# A minibinder for a Sel1 repeat protein, side chain by side chain

Let us begin with a phenylalanine, the only aromatic residue in our site on a Sel1 repeat family protein from Actinomadura montaniterrae. It sat in a largely hydrophobic, helical patch, with glutamine and arginine toward one edge and aspartate toward another.

The target sequence was: MRLTESQRATVAGYGPHGRGLLGRAAAGDADALYRVAVLLGTDPARGEETVPLLIEAAAAGHPGALDLLDASPDGLDAQEAARHAHRLGDRAGRGRDRAGREVALVYYQAAVRGGRLDAAFAITEILQHADGPPGGGRPG

The starting design, a 65-residue minibinder, was: SEERRRREEEVERLLRILRFLKRRIEEYPTIVLEILRMMLPEAEENPELRREIEEFKREVEAFAA

The two are predicted to dock like this:
Amino acid sequence: MRLTESQRATVAGYGPHGRGLLGRAAAGDADALYRVAVLLGTDPARGEETVPLLIEAAAAGHPGALDLLDASPDGLDAQEAARHAHRLGDRAGRGRDRAGREVALVYYQAAVRGGRLDAAFAITEILQHADGPPGGGRPG
Amino acid sequence: SEERRRREEEVERLLRILRFLKRRIEEYPTIVLEILRMMLPEAEENPELRREIEEFKREVEAFAA
């Protein structure tokens, strides 16, 4: 899947996780294609851009991509993208390790950009408990 | 309406939590600014709450500059 320069910049702006998704999406990874579509779709101006990504993710077997296309056939509604981003954040944070929390912050931030208040509360939970273990720097 | 009142109460609670977490917010100013921006439409009909959000947003912006 070829992403535009603007799409790549937006996804890369989410940091190492976003940059990793770009490589996986270029290789046709269904999960990465779905996640890129969700990250882009939380911007209401980019909903139509998500359609080819979701089609390719669905064709590669991603079950969440079919649900999104069914709900938003002309492209992601930002609020629906935000709900999916929130769920991805919850999944990333389930292991309760620092790497998972950093990925969770990516998706919670995307959900906030899509207008989801619940994700803002999820961020505060991470911030309340983000006292890093020894040897960890703070992400910034 | 009752739904609007609930949303405003959630925004008030979130703002209180963020103010309490000030040192953490200083480490993550961009994320906090995005939260504060998202809160403003939710407080559209509450000028006092909007002013509090804008005031804290300016504090975070000044810190982040």

Nobody measured binding here; every structure and outcome came from computational prediction. A script chose the replacements, applying each set to the best design so far, the incumbent. In what follows, residues numbered above 100 belong to the target, and the rest to the binder.

Initially, the binder's first helix ran along the target from Leu117, past Phe121 and Thr124, to Asp131. Tyr28, in the following loop, rested on Leu105 and Leu127, and the second helix covered Val112, Arg113 and Ile123.

## Trial 1

The binder with Ile17→Leu, Leu21→His and Met38→Leu was predicted to underperform the incumbent. Both new leucines kept their predecessors' partners, but His21 held only Gln128, giving up Thr124, and Glu10 came off Leu117. A polar ring may have suited threonine's methyl group less well than leucine had, though that replacement was not isolated. The starting design stayed.

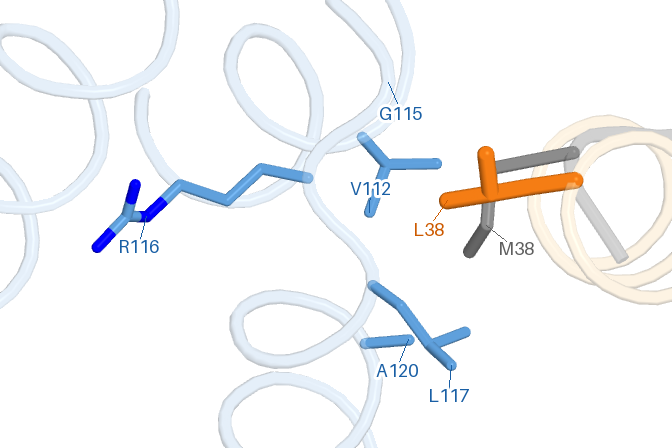
Met38→Leu near Val112, Gly115 and Leu117, with the old side chain gray, the new one orange and target residues blue. Throughout, dashed lines are the polar contacts of just the one model drawn; the text follows the consensus of the predictions, so the two can differ.

## Trial 2

For the variant with Arg24→Asn and Glu27→Asp, the modelled interface bound far worse. Arg24, late in the first helix, had formed a salt bridge with Asp131 and hydrogen bonds to the backbone of Leu127 and Ala130, while Glu27 had no lasting partner. The variant could not be placed reliably, but short, neutral asparagine was plausibly a poor substitute for arginine.

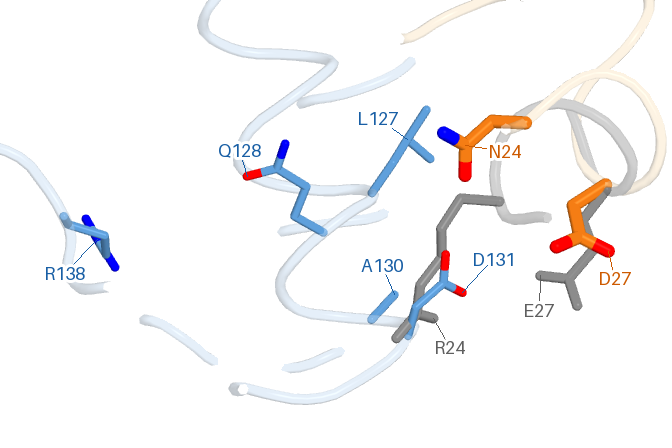
Arg24→Asn and Glu27→Asp, with the target's Leu127, Ala130 and Asp131.

## Trial 3

One would have expected the variant with Ile17→Val, Arg24→Leu and Thr30→Ser to bind far more weakly than the incumbent. No dependable binding arrangement emerged. Ile17 had lain against Phe121 and Thr124, and Thr30 had only grazed Gln109. Position 24 was a likely contributor, since a leucine side chain cannot donate a hydrogen bond to Asp131.

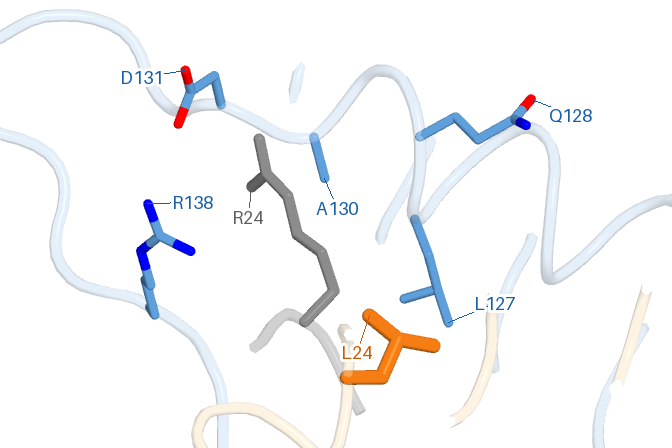
Arg24→Leu, overlaid on the incumbent's pose beside Leu127 and Asp131.

## Trial 4

What Leu21→Phe, Tyr28→Ile and Glu34→Leu did to predicted binding was reduce it sharply. The variant's position was uncertain, so we can reason only from the old contacts. Leucine could not reproduce Glu34's salt bridge with Arg113, isoleucine may not have spanned Leu105 and Leu127 as tyrosine had, and phenylalanine added bulk beside Thr124.

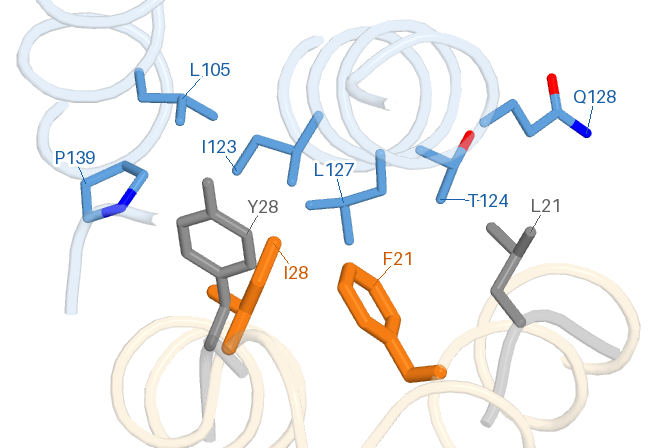
Leu21→Phe and Tyr28→Ile, superimposed on the incumbent's pose near Leu105, Thr124 and Leu127.

## Trial 5

Glu10→Thr with Arg13→Asn: a far worse binder, by prediction. Both original residues had leaned on Phe121 from the first helix, and Glu10 had also reached Leu117. Long charged side chains have hydrocarbon stems that can cover a ring, and shortening both may have exposed it. Without a trustworthy model of the complex, that remained an inference.

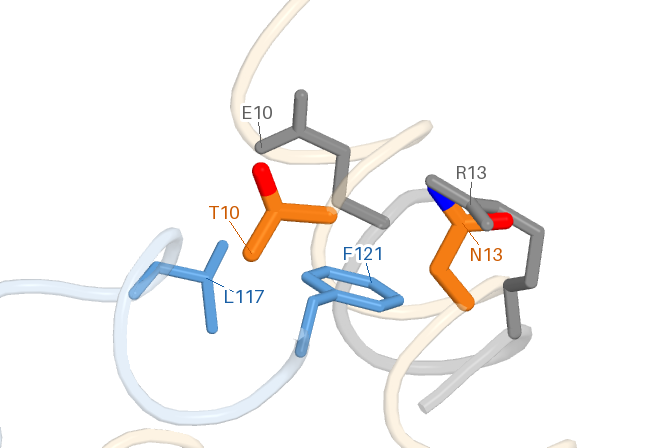
Glu10→Thr and Arg13→Asn, set on the incumbent's pose beside Leu117 and Phe121.

## Trial 6

If the binder received Arg24→Val and Ile35→Val, the prediction went, it would bind far less strongly. It found no convincing placement. Valine offered Asp131 no polar group at position 24, and at 35 it trimmed a side chain that had nestled among Val112, Ala120 and Ile123. Either loss could have mattered.

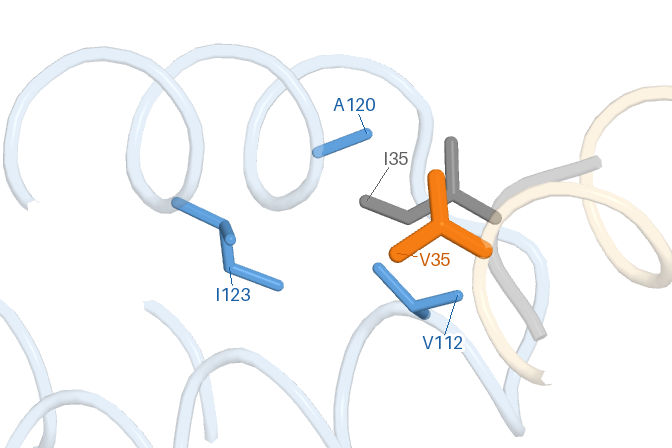
Ile35→Val, overlaid on the incumbent's pose among Val112, Ala120 and Ile123.

## Trial 7

The binder with Leu14→Glu, Arg24→Gly and Thr30→Glu was predicted to fall far short of the incumbent. Its orientation was unresolved, but chemistry offered suspects. Glutamate put a charge where Leu14 had touched the nonpolar Ala120 and Phe121. Glycine removed the side chain that had engaged Asp131, and may also have loosened the helix.

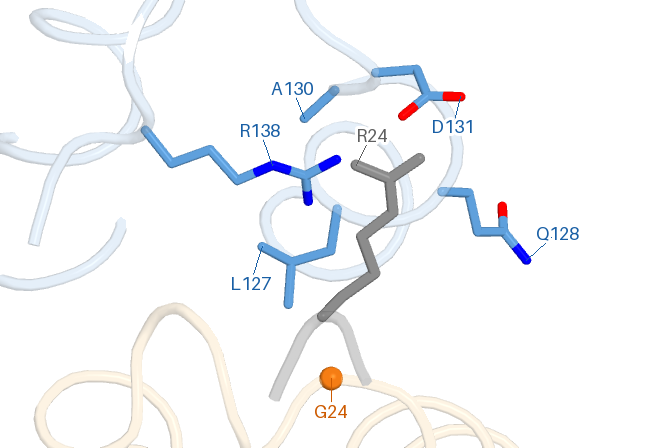
Arg24→Gly, superimposed on the incumbent's pose near Leu127, Ala130 and Asp131.

## Trial 8

For the variant with Thr30→Asn, Ile35→Tyr and Met38→Tyr, the computed interface bound much worse. On the second helix, Ile35 and Met38 had shared Val112, with Met38 extending over the target's loop at Gly115 to Leu117. Two bulky rings probably crowded that surface, although no reliable pose was available to confirm it.

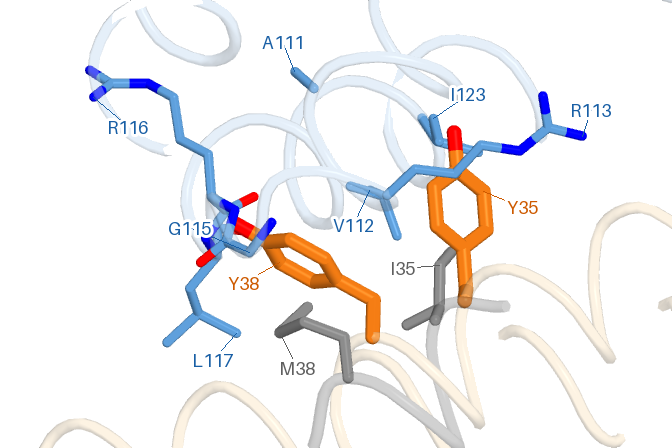
Ile35→Tyr and Met38→Tyr, set on the incumbent's pose against Val112, Gly115, Leu117 and Ile123.

## Trial 9

One would have expected Arg7→Asn, Glu10→Ile and Leu21→Trp to leave the binder holding on far more weakly. Ile10 still met Leu117 and Phe121, but Asn7 lost Leu117, and Trp21 kept neither Thr124 nor Gln128. The second helix also shed some packing at Gln109, Val112 and Gly115. New contacts, from Arg24 to the Gln128 backbone and from Met38 to Arg113, apparently did not compensate.

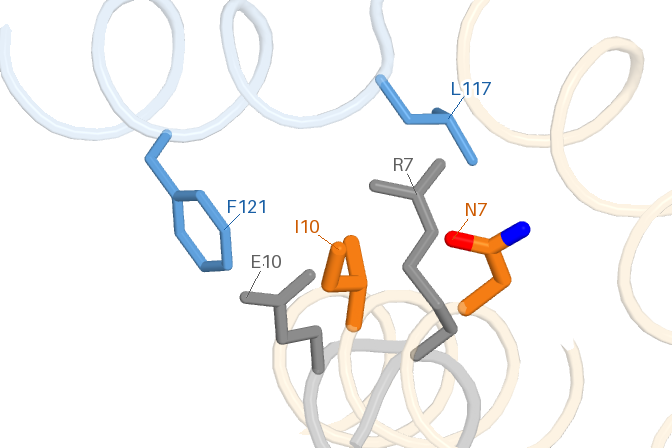
Glu10→Ile and Arg7→Asn, with the target's Leu117 and Phe121.

## Trial 10

What Ile17→Met, Arg24→Ser and Glu27→Gly did to modelled binding was greatly reduce it. The complex was too uncertain for its contacts to be read. Serine was probably too short to reach Asp131 as arginine had, and glycine may have frayed the helix end. Methionine's effect beside Phe121 could not be separated out.

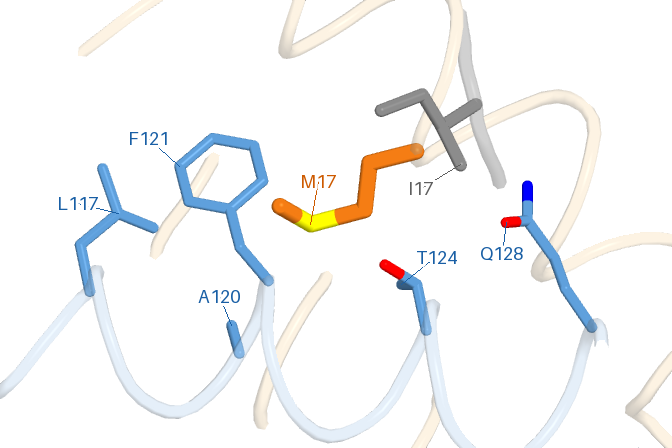
Ile17→Met, with the target's Ala120, Phe121 and Thr124.

## Trial 11

Leu21→Lys, Tyr28→Val and Ile31→Pro: a much poorer predicted binder. These replacements disturbed the partners of Thr124, Leu127 and Ile123 at once, and no clear binding mode remained. Lysine brought charge to a packing position and valine removed the loop's ring. Proline, lacking a backbone amide hydrogen, may have altered the start of the second helix.

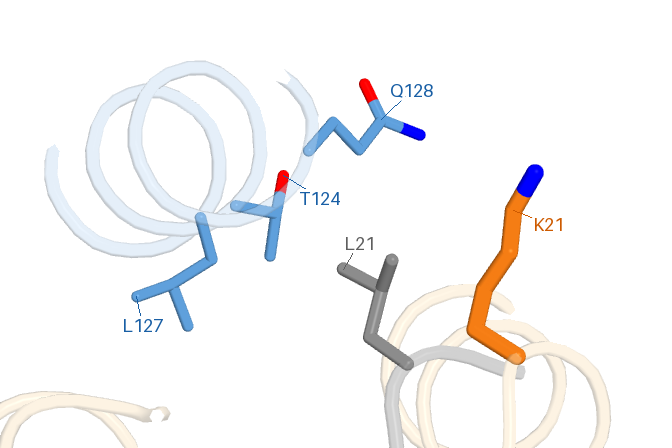
Leu21→Lys, overlaid on the incumbent's pose near Thr124, Leu127 and Gln128.

## Trial 12

If the binder took Phe20→Val, Arg24→His and Glu34→Asp, it was expected to bind more strongly. The pose shifted, and Val20 settled against Thr124, Leu127 and Gln128, whereas phenylalanine had lacked a stable partner. His24 hydrogen-bonded to Asp131, while Arg23 took over the salt bridge. Asp34 kept the pairing with Arg113 and, along with Thr30, gained a hydrogen bond to Gln109.

In exchange, Leu14 left Ala120 and Phe121, and Glu10 left Leu117. Histidine may have combined reach and hydrogen bonding in a way the earlier substitutes at 24 had not. All three replacements were carried forward.

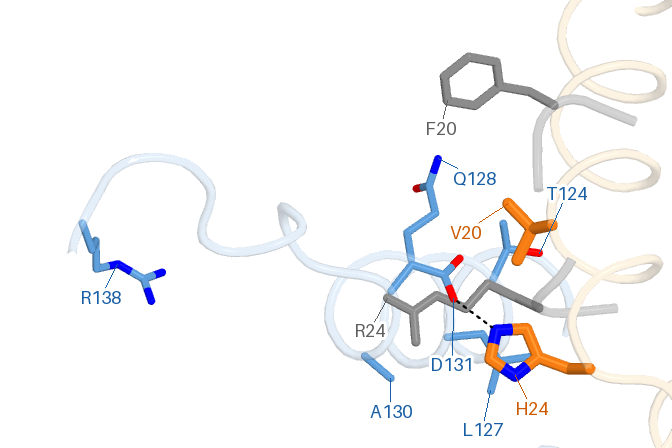
Arg24→His and Phe20→Val, with the target's Thr124, Leu127, Gln128 and Asp131.

## Trial 13

The binder with Val20→Phe and Met38→Tyr was predicted to trail the new incumbent. Phe20 had no lasting contact, and the pose moved, returning Leu14 to Ala120 and Phe121, which hinted that position 20 influenced how the binder sat. Tyr38 touched Val112 and Arg113 but abandoned Gly115, Arg116 and Leu117. Thr30 lost its bond to Gln109, and Glu10 approached the like-charged Asp118.

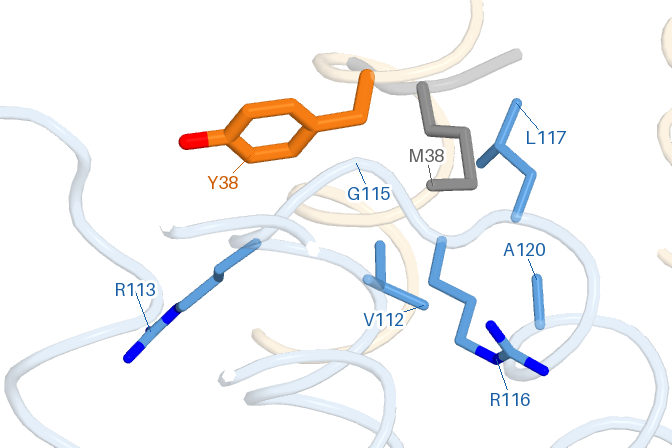
Met38→Tyr, with the target's Val112, Arg113, Gly115 and Leu117.

## Trial 14

For the variant with Val20→Ala, Ile31→Glu and Glu42→Leu, the predicted interface bound far worse. No credible pose was found. Glutamate would have placed a charge against Ile123, a probable cost, and alanine offered Thr124 and Leu127 less surface than valine. Glu42 had merely brushed Leu117, so it had little contact to lose.

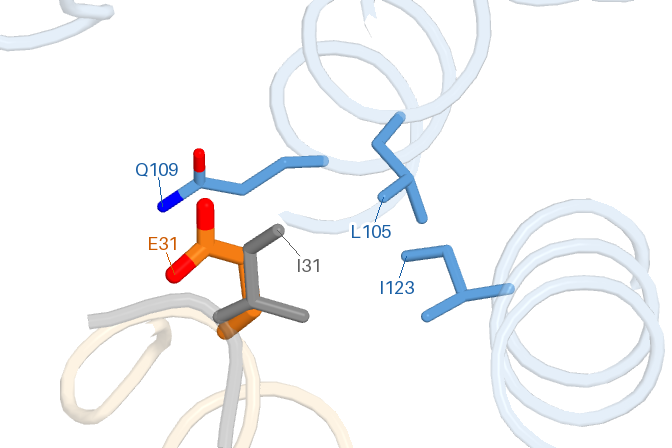
Ile31→Glu, with the target's Leu105, Gln109 and Ile123.

## Trial 15

One would have expected the variant with Ile25→Tyr, Thr30→Ser and Met38→Leu to bind more tightly than the incumbent. Ser30 kept the hydrogen bond to Gln109 and added one to Arg113, a plausible source of the gain. Leu38 covered Val112, Gly115 and Leu117, though not Arg116, and position 25 stayed clear of the interface. Notice that Ser30 and Leu38 had each appeared in a losing combination, so a replacement's company mattered. This variant became the incumbent.

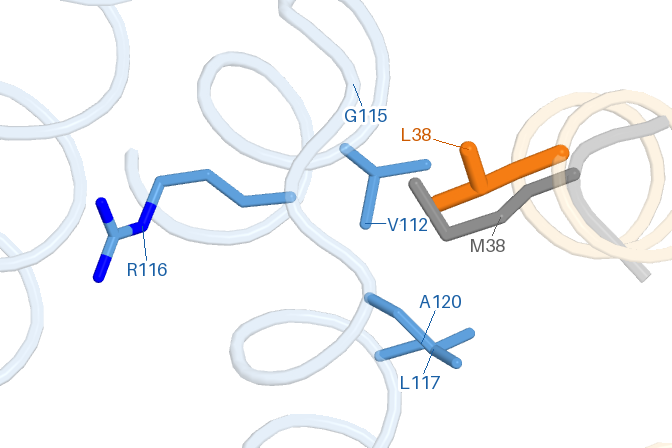
Met38→Leu, with the target's Val112, Gly115, Arg116 and Leu117.

## Trial 16

What Arg23→Lys, Ile31→Val and Asp34→Glu did to computed binding was cut it severely. Each looked conservative, and Val31 retained Gln109 and Ile123. But Lys23 let go of Asp131, Glu34 lost both the hydrogen bond to Gln109 and the salt bridge with Arg113, and Ser30 lost its bonds to both. Glutamate had paired with Arg113 in the starting design, so any preference for aspartate probably depended on the newer pose.

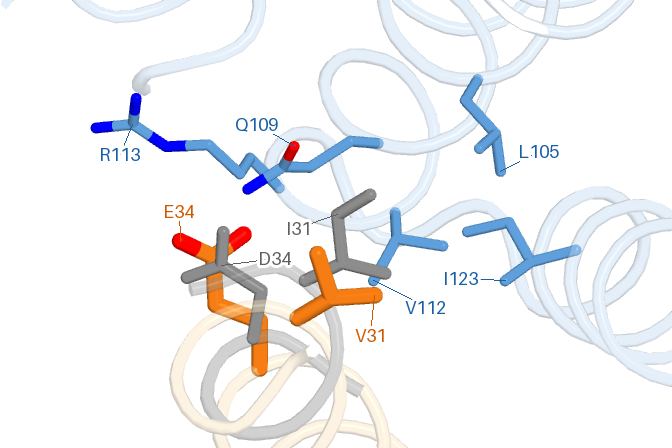
Asp34→Glu and Ile31→Val, with the target's Gln109, Arg113 and Ile123.

## Trial 17

Glu3→Arg with Ile17→Ala: a better binder, as modelled. Ala17 still touched Phe121 and Thr124, while Leu14 gained contact with Phe121 and Leu21 with Thr124. The smaller side chain may have let its helical neighbours draw closer. Position 3 had no regular contact before or after, though an effect of its charge reversal could not be excluded. Both replacements were kept.

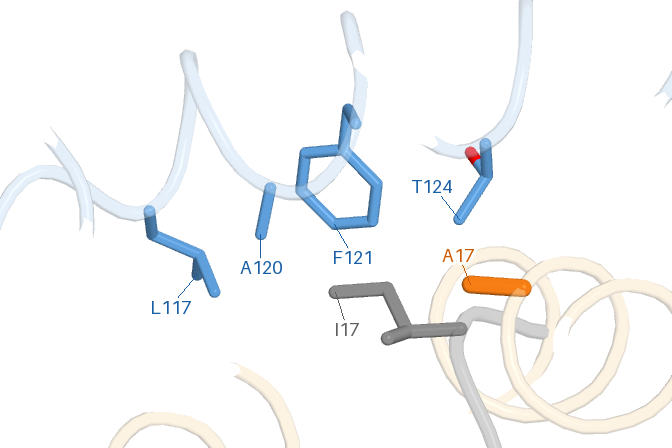
Ile17→Ala, with the target's Ala120, Phe121 and Thr124.

## Trial 18

If the binder received Arg13→Ile and Arg23→Glu, it was predicted to bind about as strongly as before. Ile13 lay on Phe121 as arginine had, consistent with a need for hydrocarbon there. Glu23 gave up the salt bridge with Asp131, and Ala17 slipped off Thr124. That bridge seemed dispensable, unless isoleucine offset its loss. The incumbent stayed.

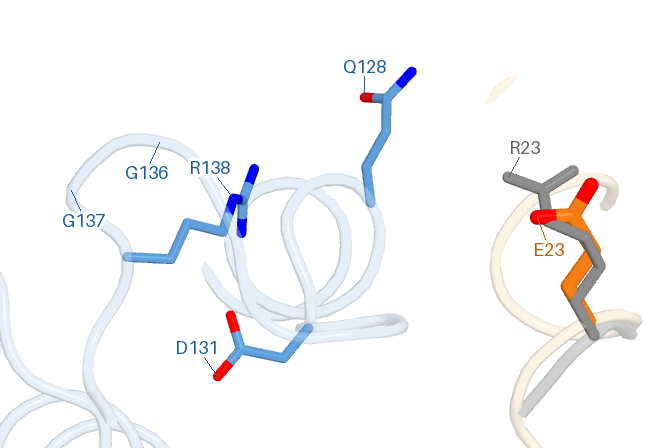
Arg23→Glu, with the target's Gln128, Asp131 and Arg138.

## What this target asked of a binder

The best design came from trial 17 and was predicted to bind far better than the start, with a confidently modelled interface. It carried Glu3→Arg, Ile17→Ala, Phe20→Val, Arg24→His, Ile25→Tyr, Thr30→Ser, Glu34→Asp and Met38→Leu.

Its sequence was: SERRRRREEEVERLLRALRVLKRHYEEYPSIVLDILRLMLPEAEENPELRREIEEFKREVEAFAA

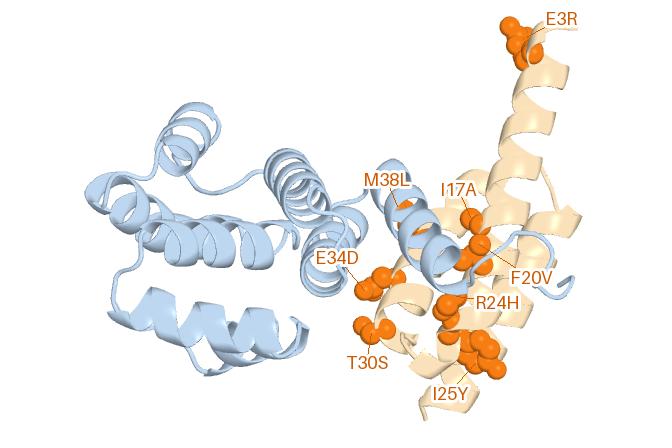
The whole final complex, with the target pale blue, the binder pale orange and side chains that differ from the start as orange spheres.

Replacements always came in groups, so these preferences are inferences. On the first helix, the predictions favored hydrocarbon over Phe121, supplied by Arg13's stem, Leu14 and a small Ala17, followed by aliphatic Val20 and Leu21 against Thr124. At 24 they favored a hydrogen-bond donor able to reach Asp131 while lying on Leu127, as histidine and arginine did.

Beyond that helix, they favored Tyr28 across Leu105 and Leu127, isoleucines at 31 and 35 against Ile123, and leucine or methionine at 38 over Val112 and the target's loop. Short polar side chains, Ser30 and Asp34, suited Gln109 and Arg113.

The combinations they disfavored put aliphatic or small residues at 24, rings or lysine at 21, tyrosine at 35 or 38, branched aliphatics at 28, proline at 31, or glutamate in the hydrophobic positions 14 and 31.